Interviewer: The target is the guanine nucleotide exchange domain-containing protein of translation elongation factor EF1B, beta/delta subunit, and the binder is a nanobody.

Target sequence: MFVLGKVLCVMKVFPEDESDLEGLLDRVKKVEGCNTAKIIEYVFGAKVIQASFVTEDGSGRDFETEVSAIQGVSNVQVEEVGLIS

Starting nanobody: EVQLLESGGGEVQPGGSLRLSCAASGFTVSDRSMSWYRQAPGKQREWVSTILWFGSTYYAESVKGRFTISRDNAKNTLYLQMSSLRAEDTAVYYCATVEDTPDGDNSDPIEVYWGQGTLVTVKP

This is the structural model for those sequences.
Amino acid sequence: MFVLGKVLCVMKVFPEDESDLEGLLDRVKKVEGCNTAKIIEYVFGAKVIQASFVTEDGSGRDFETEVSAIQGVSNVQVEEVGLIS
Amino acid sequence: EVQLLESGGGEVQPGGSLRLSCAASGFTVSDRSMSWYRQAPGKQREWVSTILWFGSTYYAESVKGRFTISRDNAKNTLYLQMSSLRAEDTAVYYCATVEDTPDGDNSDPIEVYWGQGTLVTVKP
């Protein structure tokens, strides 16, 4: 019997408008599989969301596409994708 | 080599407007994140506004609704449109850029390039 692995996806989520950054954070946290999400400093005073997502290996989830479709997202930068177990 | 040359500063009455320019060379303005900072006499350099390489804009709370950052790729120039100017906006304004846009794997120190500054004076 084998335990299925988990996949971790880490990304920066860039807002269209920083004035609704808390609202965007809430929307990102509601994505099924969201493991962590927080507002962080980026460069030159810009603030972005650092988020991570976990799913079962082989699930077919595409977090980059899902998060990019969230209202208020301007850009997504995937930083890491990999097995964690 | 990266060079930044600010212009457009001057004296203005309260409530007035100015547009600052930052002519860039050695890189394309749309390829890098760029920013405006300011420094009043005796004060620390203060962040004003940023435009990320893909176009998202950010503003310090003290300037929101009054200042607009933009760029003109054909002229390779960054702008700061300032309106509703107040005495507390008096400062030397600097434009800045970084050598490369950070990614998730890059932890190397970021080198910031600065212009020489342009003085904005809002009369009391």

How does it sit?

Designer: Numbering each chain sequentially, the nanobody cups target loop residue F44 with S35, Y37, W47, T50, A96, V98 and V112. Its CDR2 lies across target F14, P15, E18 and their neighbours. These structures and binding effects, however plausible, are computed rather than measured.

Interviewer: What does the first step, A96P in the nanobody, do?

Designer: A96, at the base of CDR3, rests against target F44. The substitution is predicted to be deleterious, and no reliable pose emerges. Proline may distort the backbone supporting the pocket.

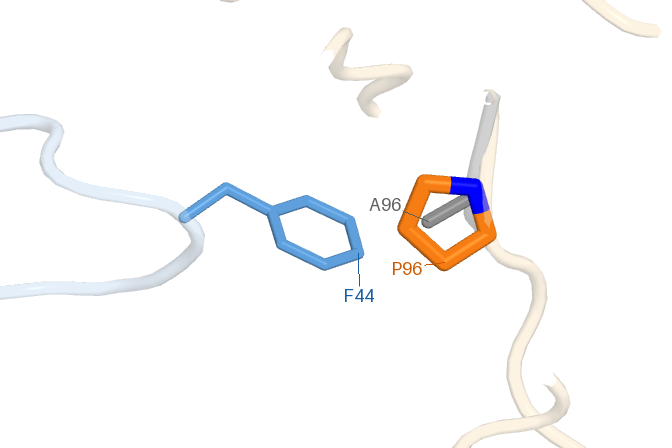
A96P beside target F44, with the old side chain gray, the new one orange and the target blue. Here and below, any dashes link polar atoms that lie close in one sampled model; the discussion ignores those that don't recur across predictions.

Interviewer: What about L52V+Y58T in CDR2?

Designer: L52 touches target F14 and Y42, while Y58 lies against target E18, A46 and K47 and hydrogen-bonds to the K47 backbone. The variant is predicted to bind more weakly, and its placement is uncertain. Shorter side chains may not reach those partners, though neither substitution can be blamed alone.

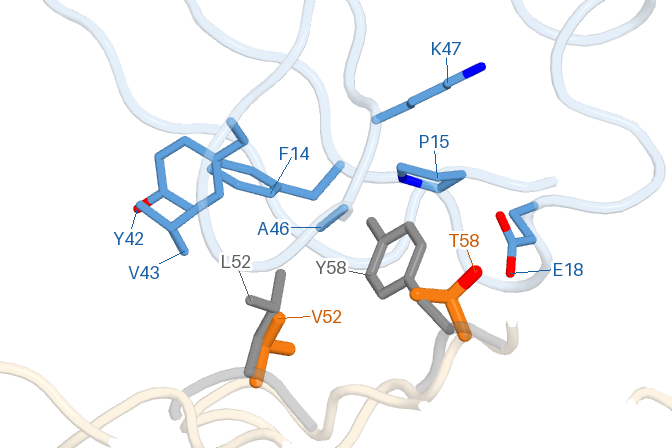
L52V+Y58T with target residues including F14, E18, Y42, A46 and K47.

Interviewer: And M34Q in CDR1?

Designer: M34 only grazes target F44. The change is predicted to be neutral, so the starting design remains the current lead. Glutamine makes the same marginal contact, suggesting that this side chain adds little to the interface.

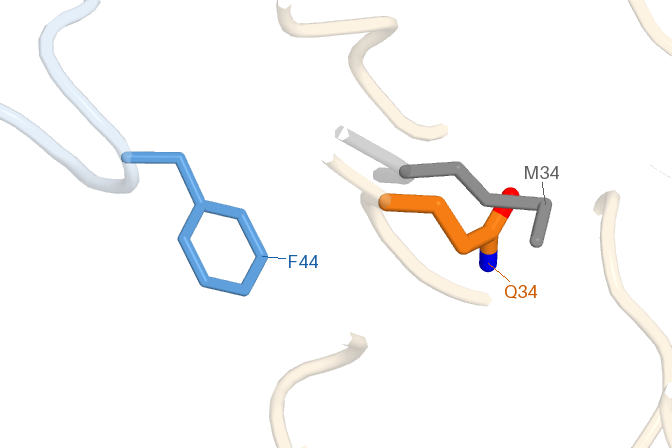
M34Q near target F44.

Interviewer: How does S33E+T101W fare?

Designer: S33 in CDR1 brushes target V43 and F44, and T101 in CDR3 brushes target Y42. The pair underperforms in silico, with no dependable pose. Either larger side chain could crowd this hydrophobic edge of the site.

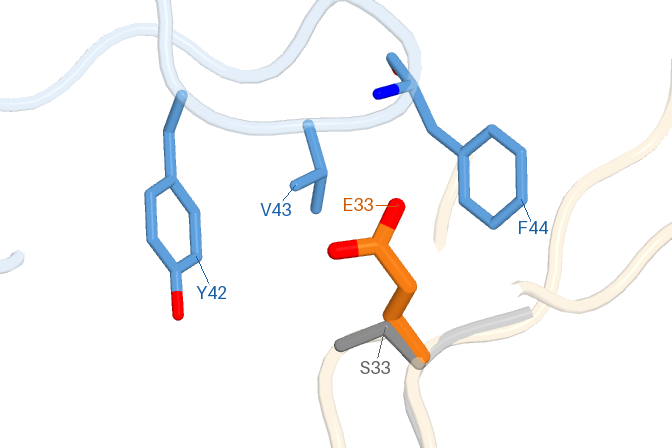
S33E beside target Y42, V43 and F44.

Interviewer: What happens with F54H?

Designer: F54, in CDR2, leans on target F14 and N75. Predicted affinity is lower with histidine, and the new contacts cannot be assigned. Histidine keeps a ring but is more polar, which probably suits the target's phenylalanine less well.

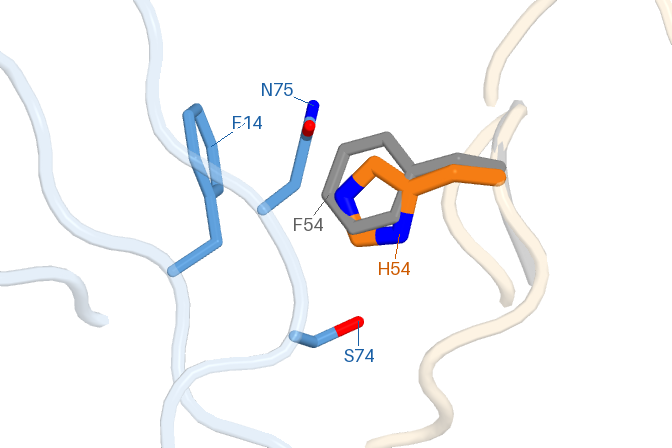
F54H with target F14, S74 and N75.

Interviewer: And Y58F?

Designer: This removes the hydroxyl from the tyrosine that meets target E18, A46 and K47. It is predicted to be beneficial and becomes the current lead. The hydrogen bond to the K47 backbone goes, but the ring keeps its packing partners and adds target P15, while binder K64 gains a salt bridge to target E18. Freed from placing a hydroxyl, the ring may settle more comfortably.

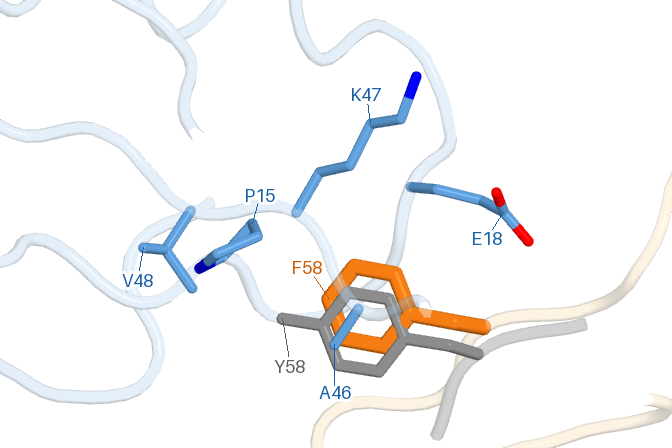
Y58F among target P15, E18, A46, K47 and V48.

Interviewer: What does F54S do on that background?

Designer: Here F54 contacts target F14, S74 and N75. The serine variant is predicted to bind far more weakly and has no trustworthy pose. A small polar group presumably leaves target F14 without hydrophobic cover.

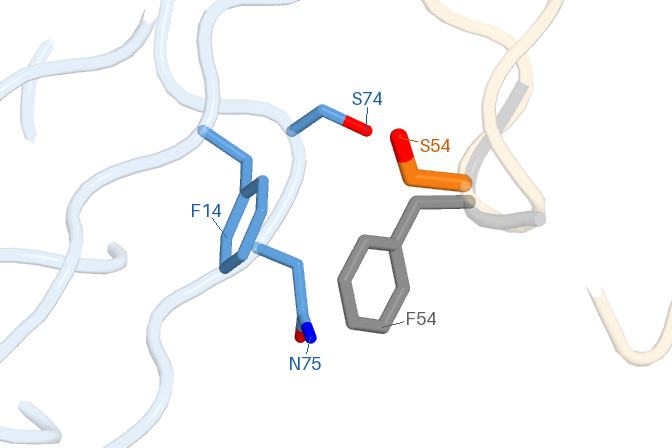
F54S facing target F14, S74 and N75.

Interviewer: How about S35R+S56T?

Designer: S35 lines the pocket for target F44, and S56 hydrogen-bonds to the backbone of target P15. Predicted affinity is much lower, and the arrangement is unresolved. I suspect that a long, charged arginine obstructs the pocket, but this step cannot separate the substitutions.

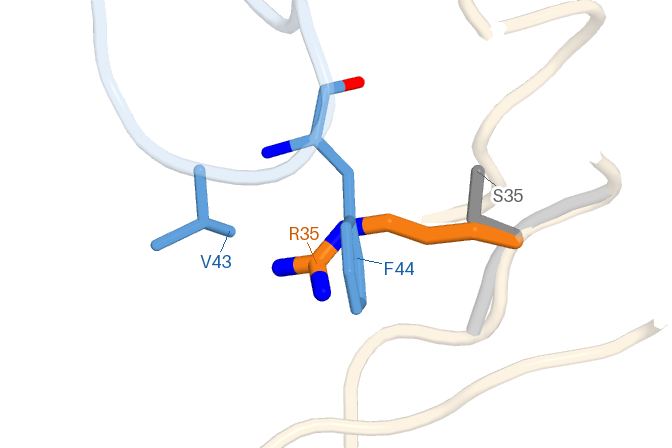
S35R beside target V43 and F44.

Interviewer: And S107M?

Designer: S107, in CDR3, has no lasting contact with the target. Predicted affinity is essentially unchanged, and the substitution is not kept. Methionine finds no steady partner either, probably because it lies too far away.

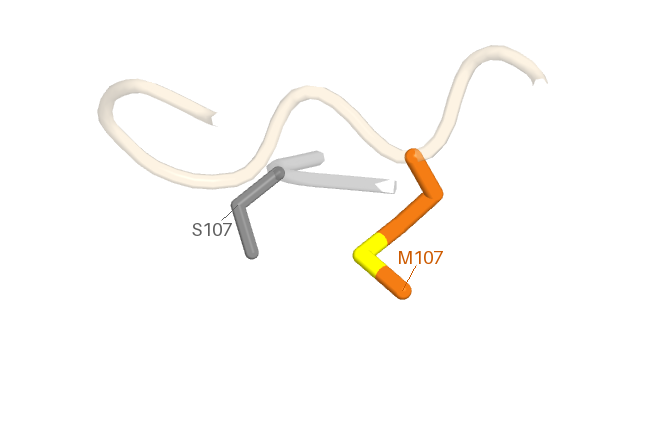
S107M, with no target residue near enough to be drawn.

Interviewer: What comes of S33F?

Designer: This is again the serine skimming target V43 and F44. The substitution is predicted to be deleterious, leaving no clear pose. A hydrophobic ring might seem to suit those neighbours, but there may be room only for something small.

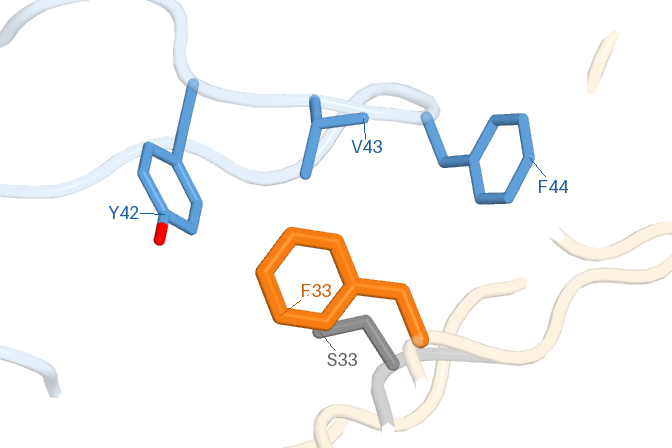
S33F next to target Y42, V43 and F44.

Interviewer: What about D103F?

Designer: D103, in CDR3, just reaches target E79. The variant performs about the same in silico and is set aside. Phenylalanine does lie against target Q77 and E79, but these polar partners probably offer a ring little reward.

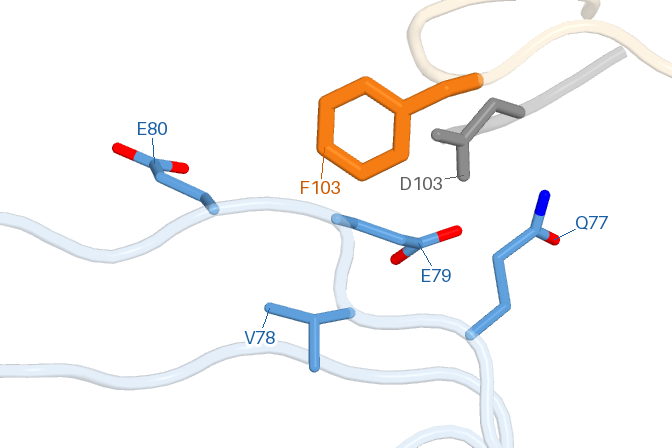
D103F alongside target Q77, V78, E79 and E80.

Interviewer: And V98A?

Designer: V98 is part of the CDR3 wall around target F44. Trimming it is predicted to be neutral, so the current lead keeps valine. Alanine still touches F44, and the backbone of binder P102 gains a hydrogen bond to target Q77. A methyl group seems sufficient here.

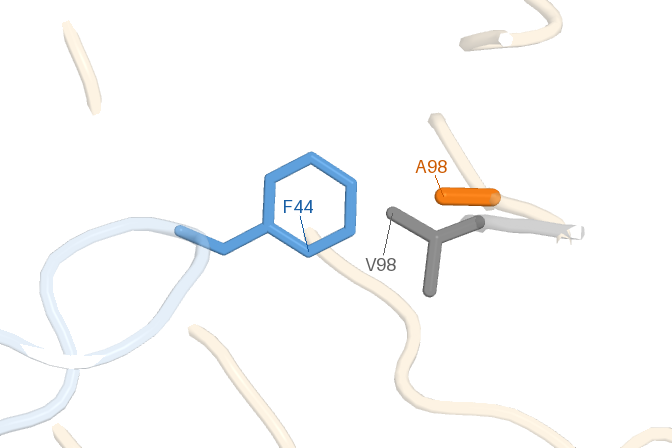
V98A against target F44.

Interviewer: How does A96F+G104D compare?

Designer: A96 adjoins target F44, while G104 in CDR3 has only glancing contact with target K12 and E79. The pair underperforms badly in silico and cannot be placed reliably. The new ring may fill the space F44 needs, although aspartate could also restrict the loop or repel E79.

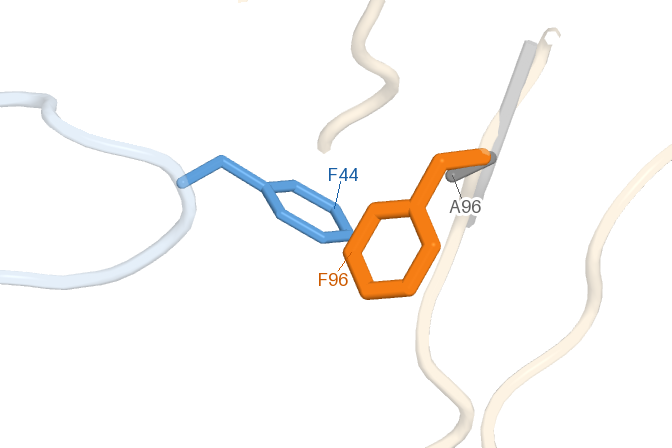
A96F beside target F44.

Interviewer: What does S56T do by itself?

Designer: S56 supplies that hydrogen bond to the target P15 backbone. The threonine variant is predicted to bind more tightly and becomes the current lead. It keeps the bond, packs against P15 and hydrogen-bonds to target S74, so the extra methyl probably adds a snug fit without sacrificing the hydroxyl. This also points to S35R as the problem in the earlier pair.

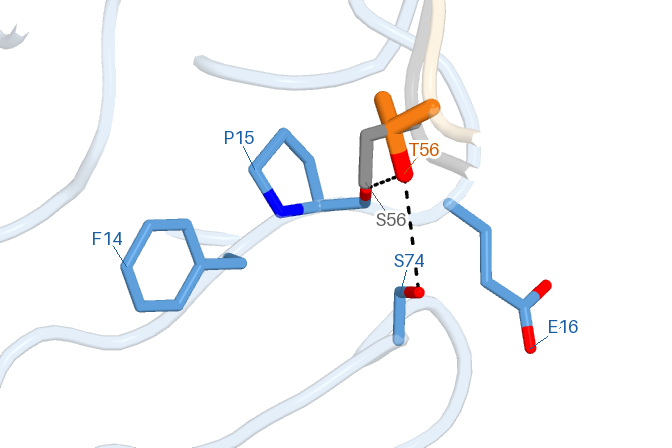
S56T with target F14, P15, E16 and S74.

Interviewer: And F54P+V98A?

Designer: F54 sits against target F14, S74 and N75, and V98 against target F44. The pair outperforms the current lead in silico, and both are carried forward. P54 retains F14 and N75, A98 retains F44, and binder W53 now also meets F14 and N75. Since V98A alone is neutral on an earlier background, proline is the likelier contributor. Unlike histidine or serine it is nonpolar, and it may shape the loop to bring W53 in.

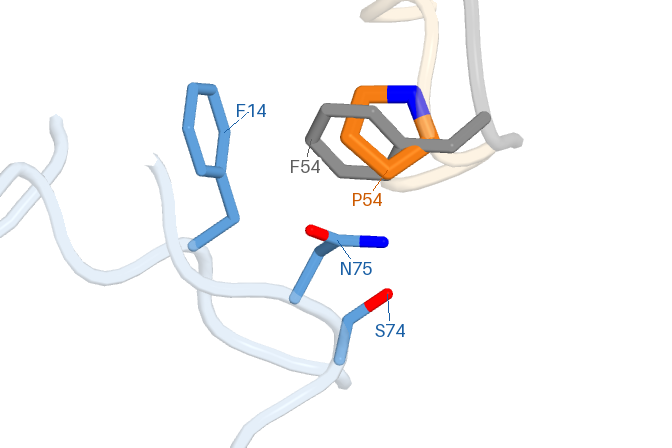
F54P facing target F14, S74 and N75.

Interviewer: What happens with T50K?

Designer: T50, in CDR2, both touches target F44 and hydrogen-bonds to its backbone. Lysine is predicted to be strongly deleterious, with no credible pose. It likely forfeits that bond and pushes a charge into a tight hydrophobic space.

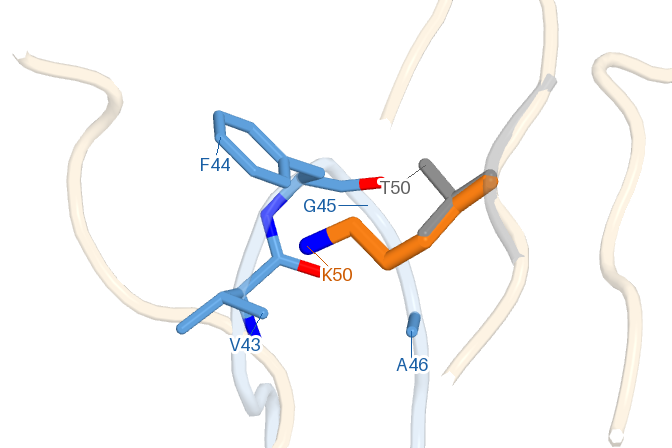
T50K by target V43, F44, G45 and A46.

Interviewer: How about Y59V+D103R?

Designer: The backbone of Y59, in CDR2, hydrogen-bonds to target E18, and D103 grazes target E79. Predicted affinity is higher, making this the current lead. V59 keeps the backbone bond, while R103 has no persistent partner. Binder W53 and D100 gain hydrogen bonds to target Y42, with D100 also nestling against it, and the salt bridge from binder K64 to E18 is lost. Contacts at the substituted positions do not explain the gain.

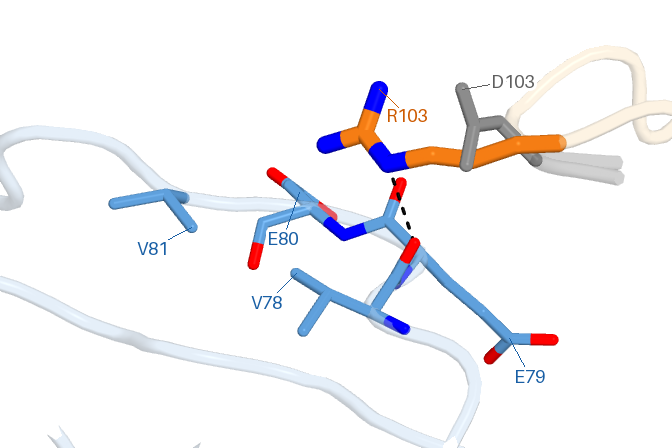
D103R near target V78, E79, E80 and V81.

Interviewer: And the reversal, V59Y?

Designer: V59 holds target E18 through its backbone. Restoring tyrosine is predicted to be neutral, so valine stays. The backbone bond persists, the K64 salt bridge returns, and the binder P102 backbone bonds to target Q77. That suggests D103R drives the preceding gain. Because phenylalanine at 103 is neutral, losing the acid seems insufficient; a positive charge near target E79, or a shift in CDR3, may matter.

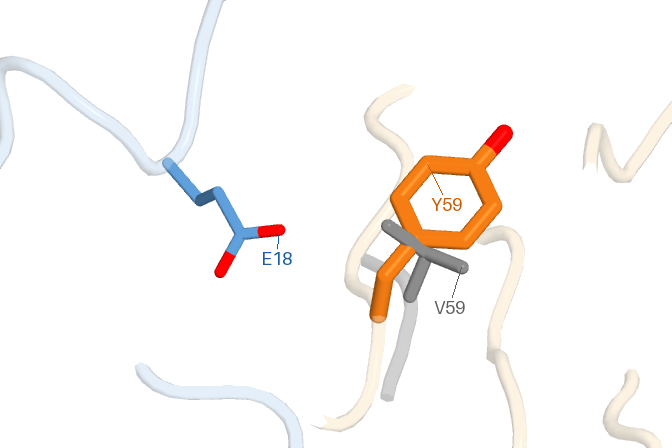
V59Y beside target E18.

Interviewer: Which design comes out best overall?

Designer: The one carrying F54P+S56T+Y58F+Y59V+V98A+D103R. It is predicted to bind far more tightly than the start, and its interface is modelled with confidence.

Its sequence: EVQLLESGGGEVQPGGSLRLSCAASGFTVSDRSMSWYRQAPGKQREWVSTILWPGTTFVAESVKGRFTISRDNAKNTLYLQMSSLRAEDTAVYYCATAEDTPRGDNSDPIEVYWGQGTLVTVKP

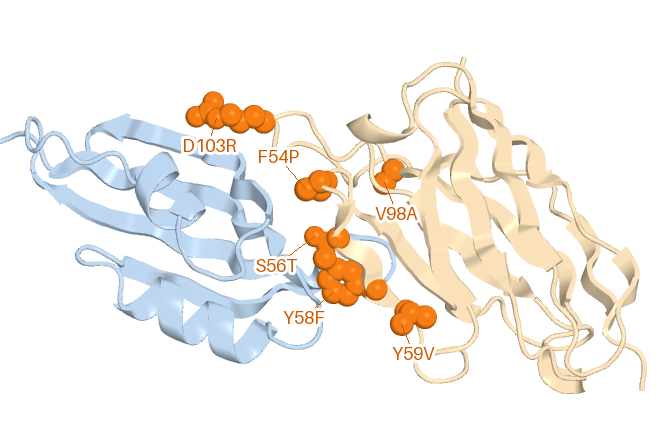
The final complex, with the target pale blue, the binder pale orange and side chains that differ from the start as orange spheres.

Interviewer: So what does this target want from a binder?

Designer: The predictions favor an unobstructed pocket for target F44, walled by binder Y37, W47 and V112, with small residues at 35, 96 and 98 and a threonine at 50 to bond to the target backbone.

In CDR2, they favor nonpolar cover for target F14 from L52, W53 and P54, threonine at 56 for target P15, and phenylalanine at 58 against target E18, A46 and K47. Position 59 works through its backbone and accepts valine or tyrosine. In CDR3, D100 engages target Y42, and arginine appears preferred at 103, perhaps indirectly.

They disfavor polar residues at binder position 54, bulk at 33, proline at 96, and variants that shorten 52 and 58 together or put large or charged side chains into the pocket at 35, 50 or 96.